# Substitutions in a minibinder against a thiol-disulfide isomerase

The target is a thiol-disulfide isomerase/thioredoxin from Rhodobacterales.

Target sequence: MRWFISVVLYTALVLGANAQGADPAAIAQLREGSMRKLTLAESPQPVPQVAFTDAQGRELHLGDWSGKHVLVNFWATWCAPCRKELPALDALNRDLGGETFEVVTIAVGRNPLPAIERLFSELGVEHLPVYLDTRMELARAMGVLGLPVTVILDPQGREIARMTGDAEWDSDSARAIVAALTADADSAVQAPE

Starting binder, the first template: SLSDEEKREKLMEVVDKFIAFRKANPDLDAEDVINDFYVKALDKVDELSGNERHDMLLAMVQDEFFDLVEADDFDGARELMKKVFKKFEKVR

Modelled complex:
């Protein structure tokens, strides 16, 4: 009498990675080219709740974007490297913006609305709403010492990454990083070797 | 490579061209023409140094520069920019 059947029950527990935010080590492995300048926070850091405005003068705070990852870009019309990266930021928001992710470009200092509109027209920028930090209060509170600076916020409005200087935000690397941040279970399970 | 004096001279050329343009076009919107000046000035800064902190030094004086230009105090506006560009040599 021979017992040959072992029933192996696979219990695959797939834990939701997004409950705690994306694993920084997994994100670090996706950085290539200009994205290697992205500095990952060791832990999510609170951001100051300093007011800025939309193009109509409505008061806003970064906490108003709670519930999604936000790529906050501090720029100005007179900043050459800022202008260089705007088309890539526009493409990123066009393709990946929605319920889980948004690109928020905030013009720092004096930037007349007609000048911004003219620049966006010249660059073919169609998917970036206009936000203004005219008195530079938000930029100073966030430690922005030059332009551009990009800060990534988690769905709780906390800073998880920062880059000083321009980058190819439409690159495969940038897109992979955003996809990994916004994928709940997938970002924790897919940490590559 | 350009000396600090030569860089400062090239930046002051941008300022002097702006002042001449503004004097010749007093009816144009001051915000727009000053913004165009900032674009040209910072494009020249990027060509000469590429230092992002110089961008913020210029941003910090935008209100003062605007007020001087709007008041037709072009000598004051010129001297303000000269002081800012001299600070570039201390902020590298």
């Amino acid at each position: 009498m021979r017992w040959f059947i072992s029933v192996v029950l696979y219990t695959a527990l797939v834990l939701g990675a997004n409950a705690q935010g994306a694993d920084p080590a997994a994100i670090a492995q996706l950085r290539e080219g200009s994205m290697r300048k992205l500095t990952l926070a060791e832990s999510p850091q609170p951001v100051p709740q300093v007011a800025f405005t939309d193009a109509q003068g409505r008061e806003l705070h970064l906490g108003d974007w709670s519930g999604k990852h936000v790529l906050v870009n501090f720029w100005a019309t007179w900043c050459a490297p800022c202008r260089k990266e705007l088309p890539a930021l526009d493409a990123l928001n066009r393709d990946l913006g929605g319920e889980t992710f948004e690109v928020v470009t905030i013009a720092v200092g004096r930037n007349p609305l007609p000048a911004i509109e003219r620049l966006f027209s010249e660059l073919g920028v169609e998917h970036l709403p206009v936000y203004l930090d005219t008195r530079m209060e938000l930029a100073r509170a966030m430690g922005v010492l030059g332009l551009p600076v990009t800060v990534i916020l988690d769905p709780q409005g906390r800073e998880i990454a920062r880059m000083t200087g321009d980058a190819e935000w439409d690159s495969d690397s940038a897109r992979a990083i955003v996809a990994a941040l916004t994928a709940d279970a997938d970002s924790a399970v897919q940490a590559p070797e | 490579s350009l000396s600090d004096e030569e860089k400062r001279e090239k930046l002051m050329e941008v300022v002097d061209k702006f002042i001449a343009f503004r004097k010749a076009n007093p009816d144009l919107d001051a915000e727009d023409v000053i913004n165009d000046f900032y674009v040209k000035a910072l494009d020249k800064v990027d060509e000469l140094s590429g230092n992002e902190r110089h961008d913020m030094l210029l941003a910090m004086v935008q209100d003062e520069f605007f007020d001087l230009v709007e008041a037709d105090d072009f000598d004051g506006a010129r001297e303000l920019m000269k002081k800012v560009f001299k600070k570039f040599e201390k902020v590298r």

All structures, and all judgements of whether binding rises, falls or holds, are computed rather than measured.

1. With Y38V, the binder is predicted to grip the target far less well. In the template, Y38 on helix 2 lies against target W78, whereas the variant has no reliable bound arrangement. Valine is probably too short to replace the contact between aromatic rings, and Y38 is kept.

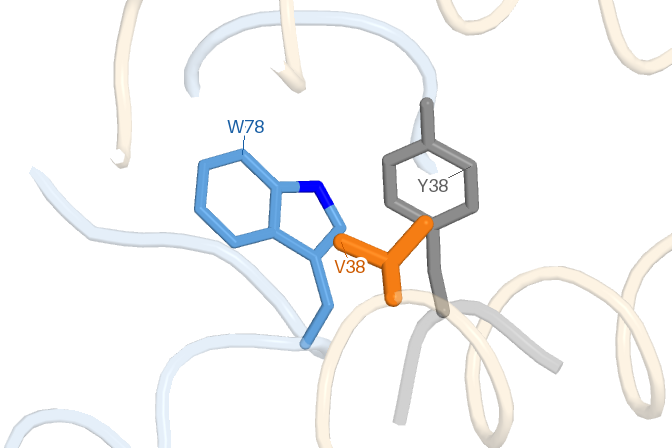
Y38V beside target W78, with the old side chain in gray, the new one in orange and the target in blue. In every panel, a dashed line is a polar contact in that particular model; the description keeps to bonds found in a majority of the models.

2. For E31Y+D55F+M56L, the prediction is sharply reduced binding. Binder E31 originally forms a salt bridge with target R110, while on helix 3, D55 grazes the target and M56 covers its M136 and L145 to L147. Tyrosine cannot keep that bridge, but the new complex is too uncertain to apportion blame.

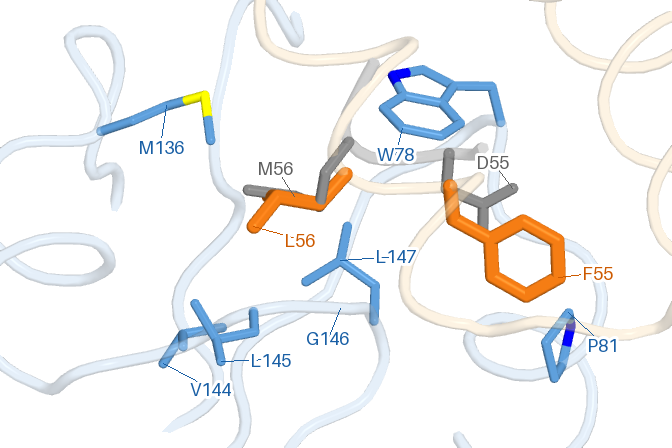
M56L and D55F with target W78, P81, M136 and V144 to L147.

3. If D43Q+F66S is tested, it is expected to fall far behind the template. Binder D43 pairs with target R83, and binder F66 rests on target R110. Removing the charge and the ring plausibly weakens both arginine contacts, although no dependable pose emerges to show this.

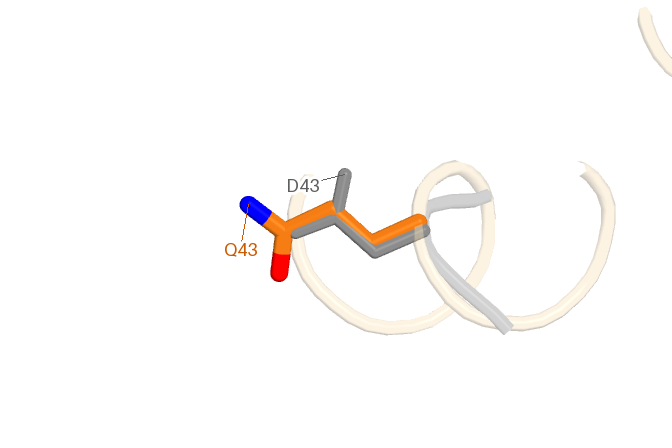
D43Q, with the old binder overlaid on the new pose and no target residue near enough to draw.

4. The L42W+D43M variant probably binds much less strongly, according to the prediction. It enlarges a leucine lying against target W78 and removes the acid paired with target R83. Either crowding or the lost charge could explain why the binder cannot be placed with confidence.

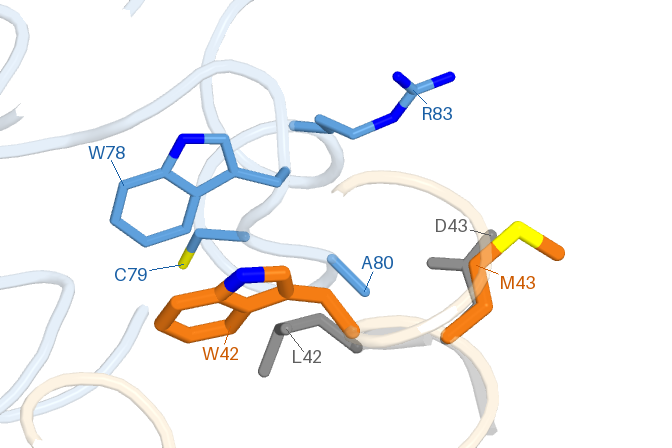
L42W+D43M with target W78, C79, A80 and R83.

5. With A59W, the modelled grip is far worse. Binder A59, on helix 3, fits its methyl group against target W78 and M136. The variant finds no convincing fit, which suggests that this space cannot hold an indole ring.

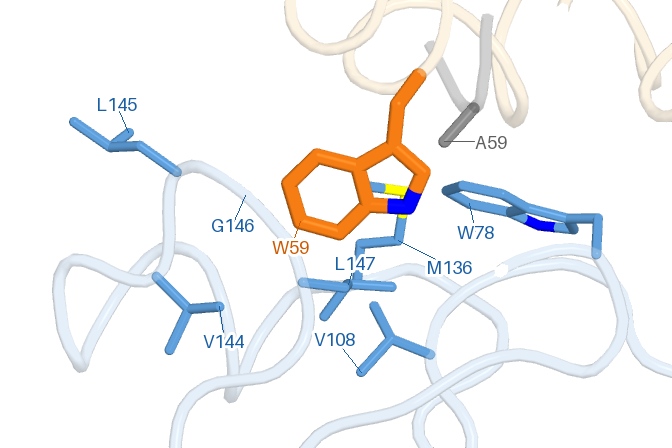
A59W among target W78, V108, M136 and V144 to L147.

6. Y38V+L42E+D55I is predicted to reduce binding severely. Binder Y38 and L42 both meet target W78 in the template, and D55 only brushes it. The new contacts are unresolved, and because Y38V is already damaging alone, this round says little about the other substitutions.

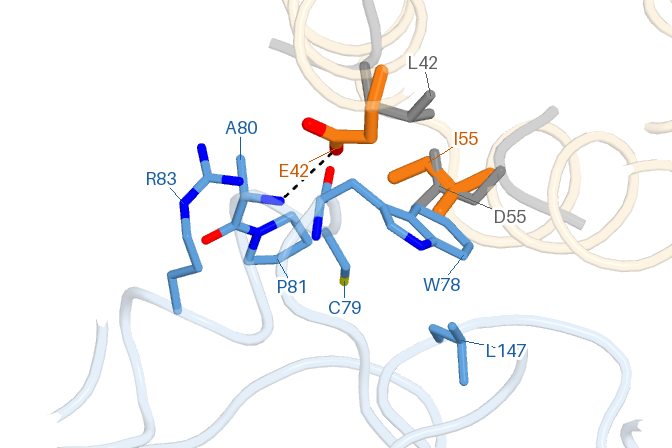
L42E and D55I with target W78 to P81, R83 and L147.

7. M56V is expected to finish far behind the template. Methionine reaches across target M136 and the L145 to L147 loop, a largely nonpolar patch that the short, branched valine probably cannot span. No trustworthy pose results, and the starting design remains the template.

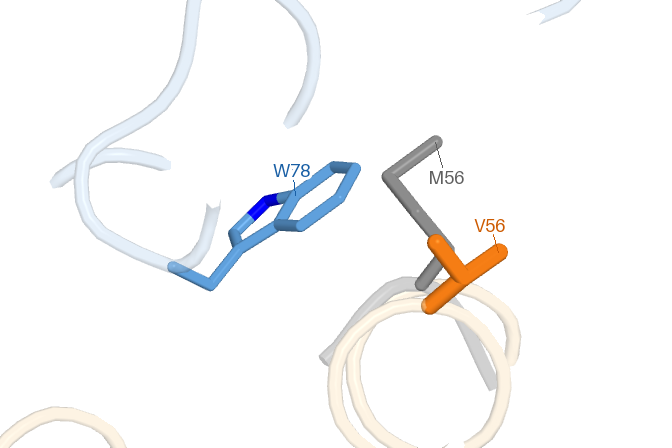
M56V and target W78, with the old binder superimposed on the new pose.

8. The D55T+F66Y variant is predicted to bind more strongly. Where binder D55 only skims target W78, C79 and L147, T55 settles against W78, and binder Y66 preserves the ring contact with target R110. An uncharged side chain may suit the tryptophan better, though neither substitution is tried alone. Both enter the template.

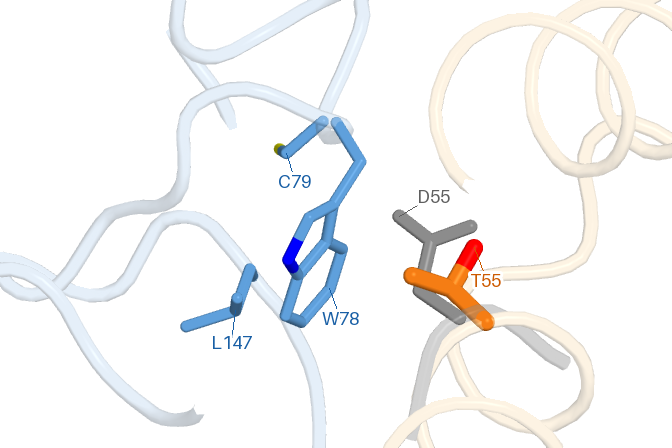
D55T with target W78, C79 and L147.

9. With N35T, the computed grip is much poorer. Binder N35, on helix 2, hydrogen-bonds to target T77 and touches target P112. Threonine is also polar but may lack the reach for that bond, an inference that the uncertain new pose cannot confirm.

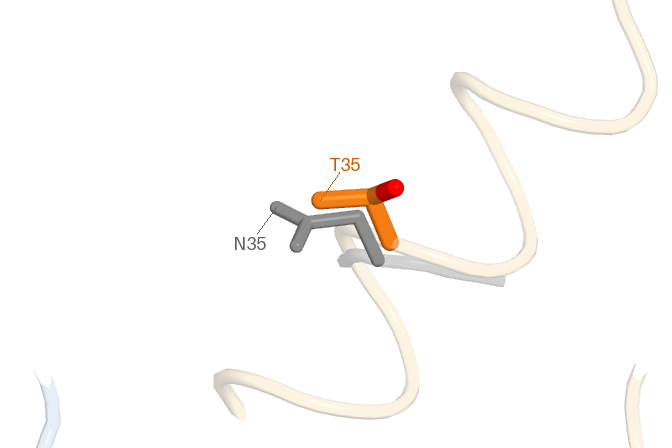
N35T, with the old binder laid over the new pose and no target residue within drawing distance.

10. For D32V, the prediction is essentially unchanged binding. This helix 2 aspartate only grazes target P112 and R118, and valine makes no persistent contact. The position appears peripheral, and the template keeps D32.

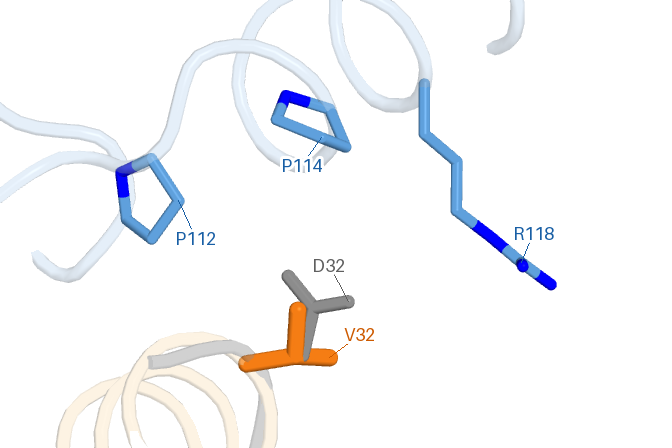
D32V with target P112, P114 and R118.

11. If tested, D63Q+Y66E is expected to trail the template by a wide margin. Both original residues engage target R110, D63 by a salt bridge and Y66 through its ring. The variant has no reliable placement, so an acid at binder position 66 apparently cannot compensate for their removal.

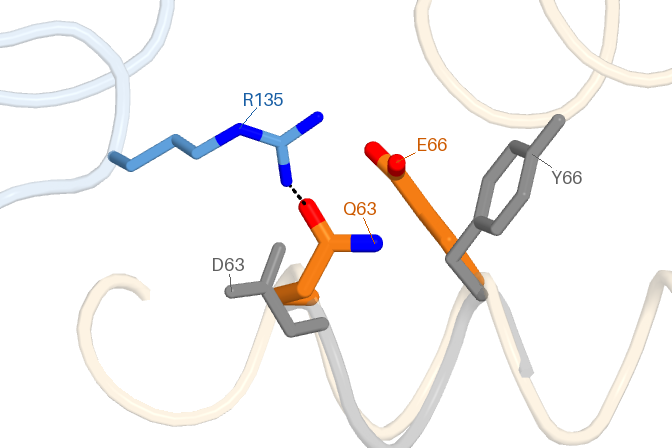
D63Q+Y66E and target R135, with the old binder overlaid on the new pose.

12. The L42S variant is modelled as binding far more strongly. Leucine offers only nonpolar contact with target W78, whereas serine hydrogen-bonds to the backbone of target W78 and A80 and lies against W78 and C79. Elsewhere, binder D46 gains a salt bridge with target K84, and binder E52 gains a main-chain hydrogen bond with target L147 and contact with G165, although binder N35 leaves target P112. The small hydroxyl side chain probably lets the helices seat more closely while satisfying the loop's polar backbone. S42 joins the template.

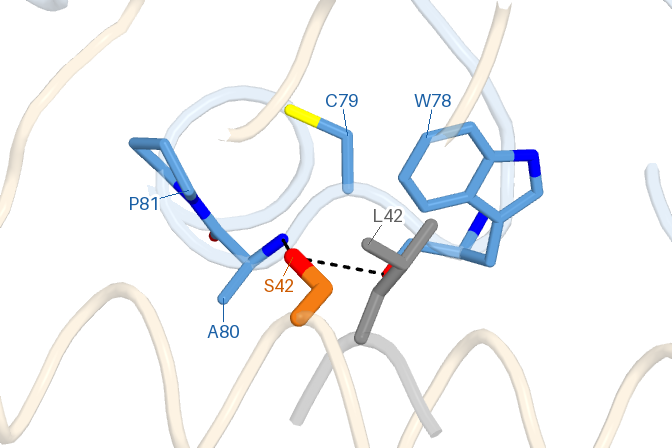
L42S with target W78, C79, A80 and P81.

13. With Y38M+V39N, the binder is predicted to hold the target less well. Both positions still touch target W78, and N39 adds a hydrogen bond to target R83, but binder D46 loses contact with target A80. The new bond may not repay the loss of an aromatic ring and a nonpolar neighbour beside the tryptophan. Neither substitution is kept.

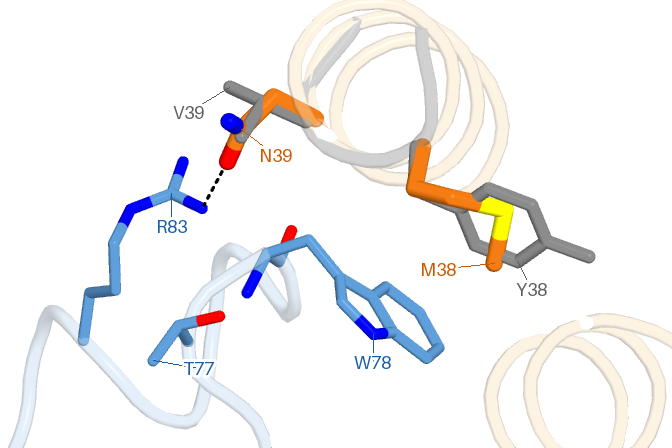
Y38M+V39N with target T77, W78 and R83.

14. T55Y+M56W+D72G is predicted to enhance binding. Binder Y55 retains contact with target W78 and C79 and exchanges L147 for P81. Binder W56 covers the same patch as methionine and extends to target A139. Position 72, in a binder loop, has no lasting contact before or after, while binder E31 and E52 slip away from target P112 and G165, respectively. Broader aromatic coverage is a plausible cause, but the contributions are not separated. All three substitutions are carried forward.

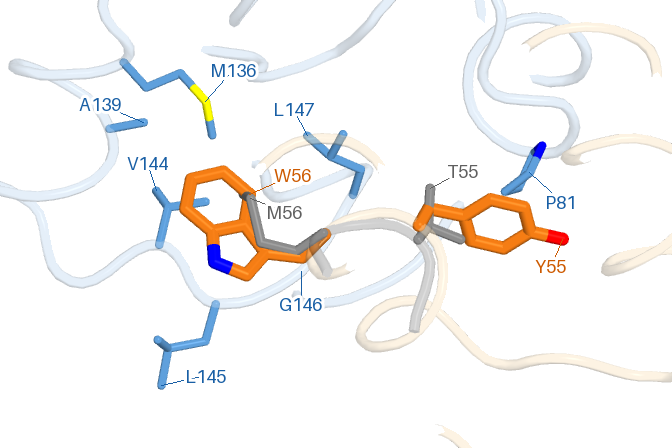
T55Y and M56W with target P81, M136, A139 and V144 to L147.

15. E52T+Y55N is expected to come out roughly level with the template. Binder T52 keeps the main-chain bond to target L147, and its packing shifts from target G146 and T164 to L147 and G165. Binder N55 gives up target C79 and P81, stays on W78 and hydrogen-bonds to the L147 backbone. Binder D32 also gains a salt bridge with target R118, and binder S42 a contact with target C79. Gains and losses seem to cancel, and the template stands.

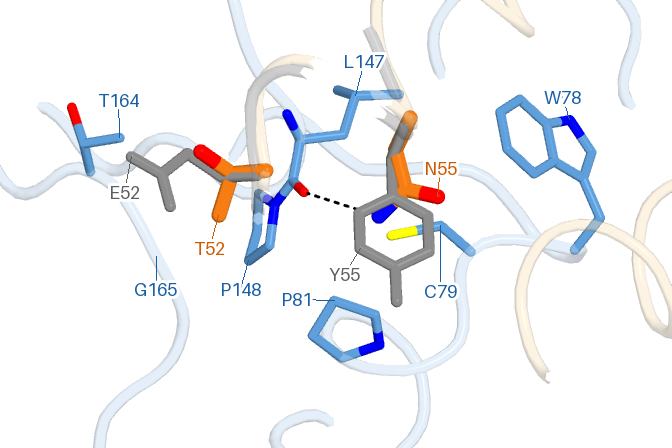
E52T+Y55N with target W78, C79, P81, L147, T164 and G165.

16. The L58V+A59F variant is computed to bind much less strongly. Shortening binder L58 removes its contact with target W78, while F59 adds target V108 and G109 to alanine's partners, W78 and M136. Binder E52 loses both target G146 and its main-chain bond to L147, and binder Y55 loses target C79. The ring may wedge helix 3 away, consistent with A59W, although L58V could contribute. Neither is retained.

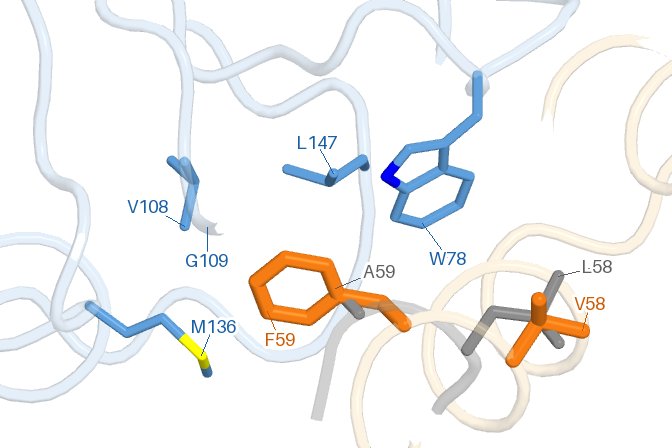
L58V+A59F with target W78, V108, G109, M136 and L147.

The best design is the template from round 14, which carries L42S+D55Y+M56W+F66Y+D72G relative to the start. It is predicted to bind far better than the starting binder, with a confidently modelled interface.

Final sequence: SLSDEEKREKLMEVVDKFIAFRKANPDLDAEDVINDFYVKASDKVDELSGNERHYWLLAMVQDEFYDLVEAGDFDGARELMKKVFKKFEKVR

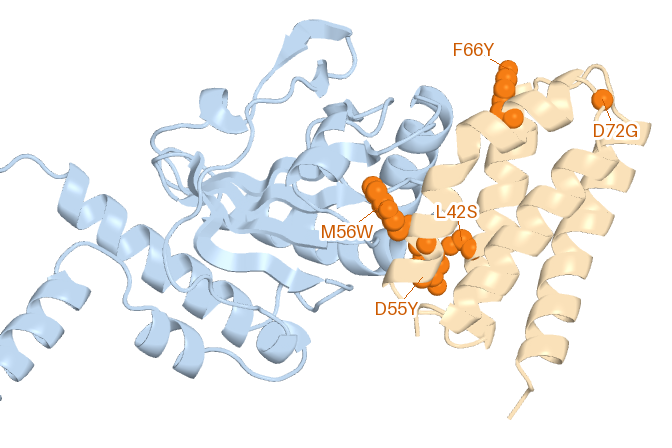
The final complex, with the target in pale blue, the binder in pale orange and side chains that differ from the start as orange spheres.

The predictions favor a binder that surrounds target W78 with Y38 and V39 from helix 2 and L58, A59 and Q62 from helix 3. Within this group, position 38 appears to need its ring and position 59 a small side chain. Serine at binder position 42, bonded to the backbone of the same target loop, gives the only gain traceable to a single substitution. Binder position 56 suits a large nonpolar residue, methionine or tryptophan, over target M136 and V144 to L147. Positions 52 and 55 seem more tolerant, accepting threonine and asparagine together with the main-chain bond to target L147 intact.

Around this core, the favored designs answer the target's positive charges: binder E31, D63 and an aromatic residue at 66 meet target R110, while binder D43 and D46 pair with target R83 and K84. The predictions argue most directly against shortening binder residues 35, 38 or 56 and against bulk at 59. They also disfavor removing the acids at 31, 43 and 63 or the ring at 66, although that evidence comes only from combined substitutions.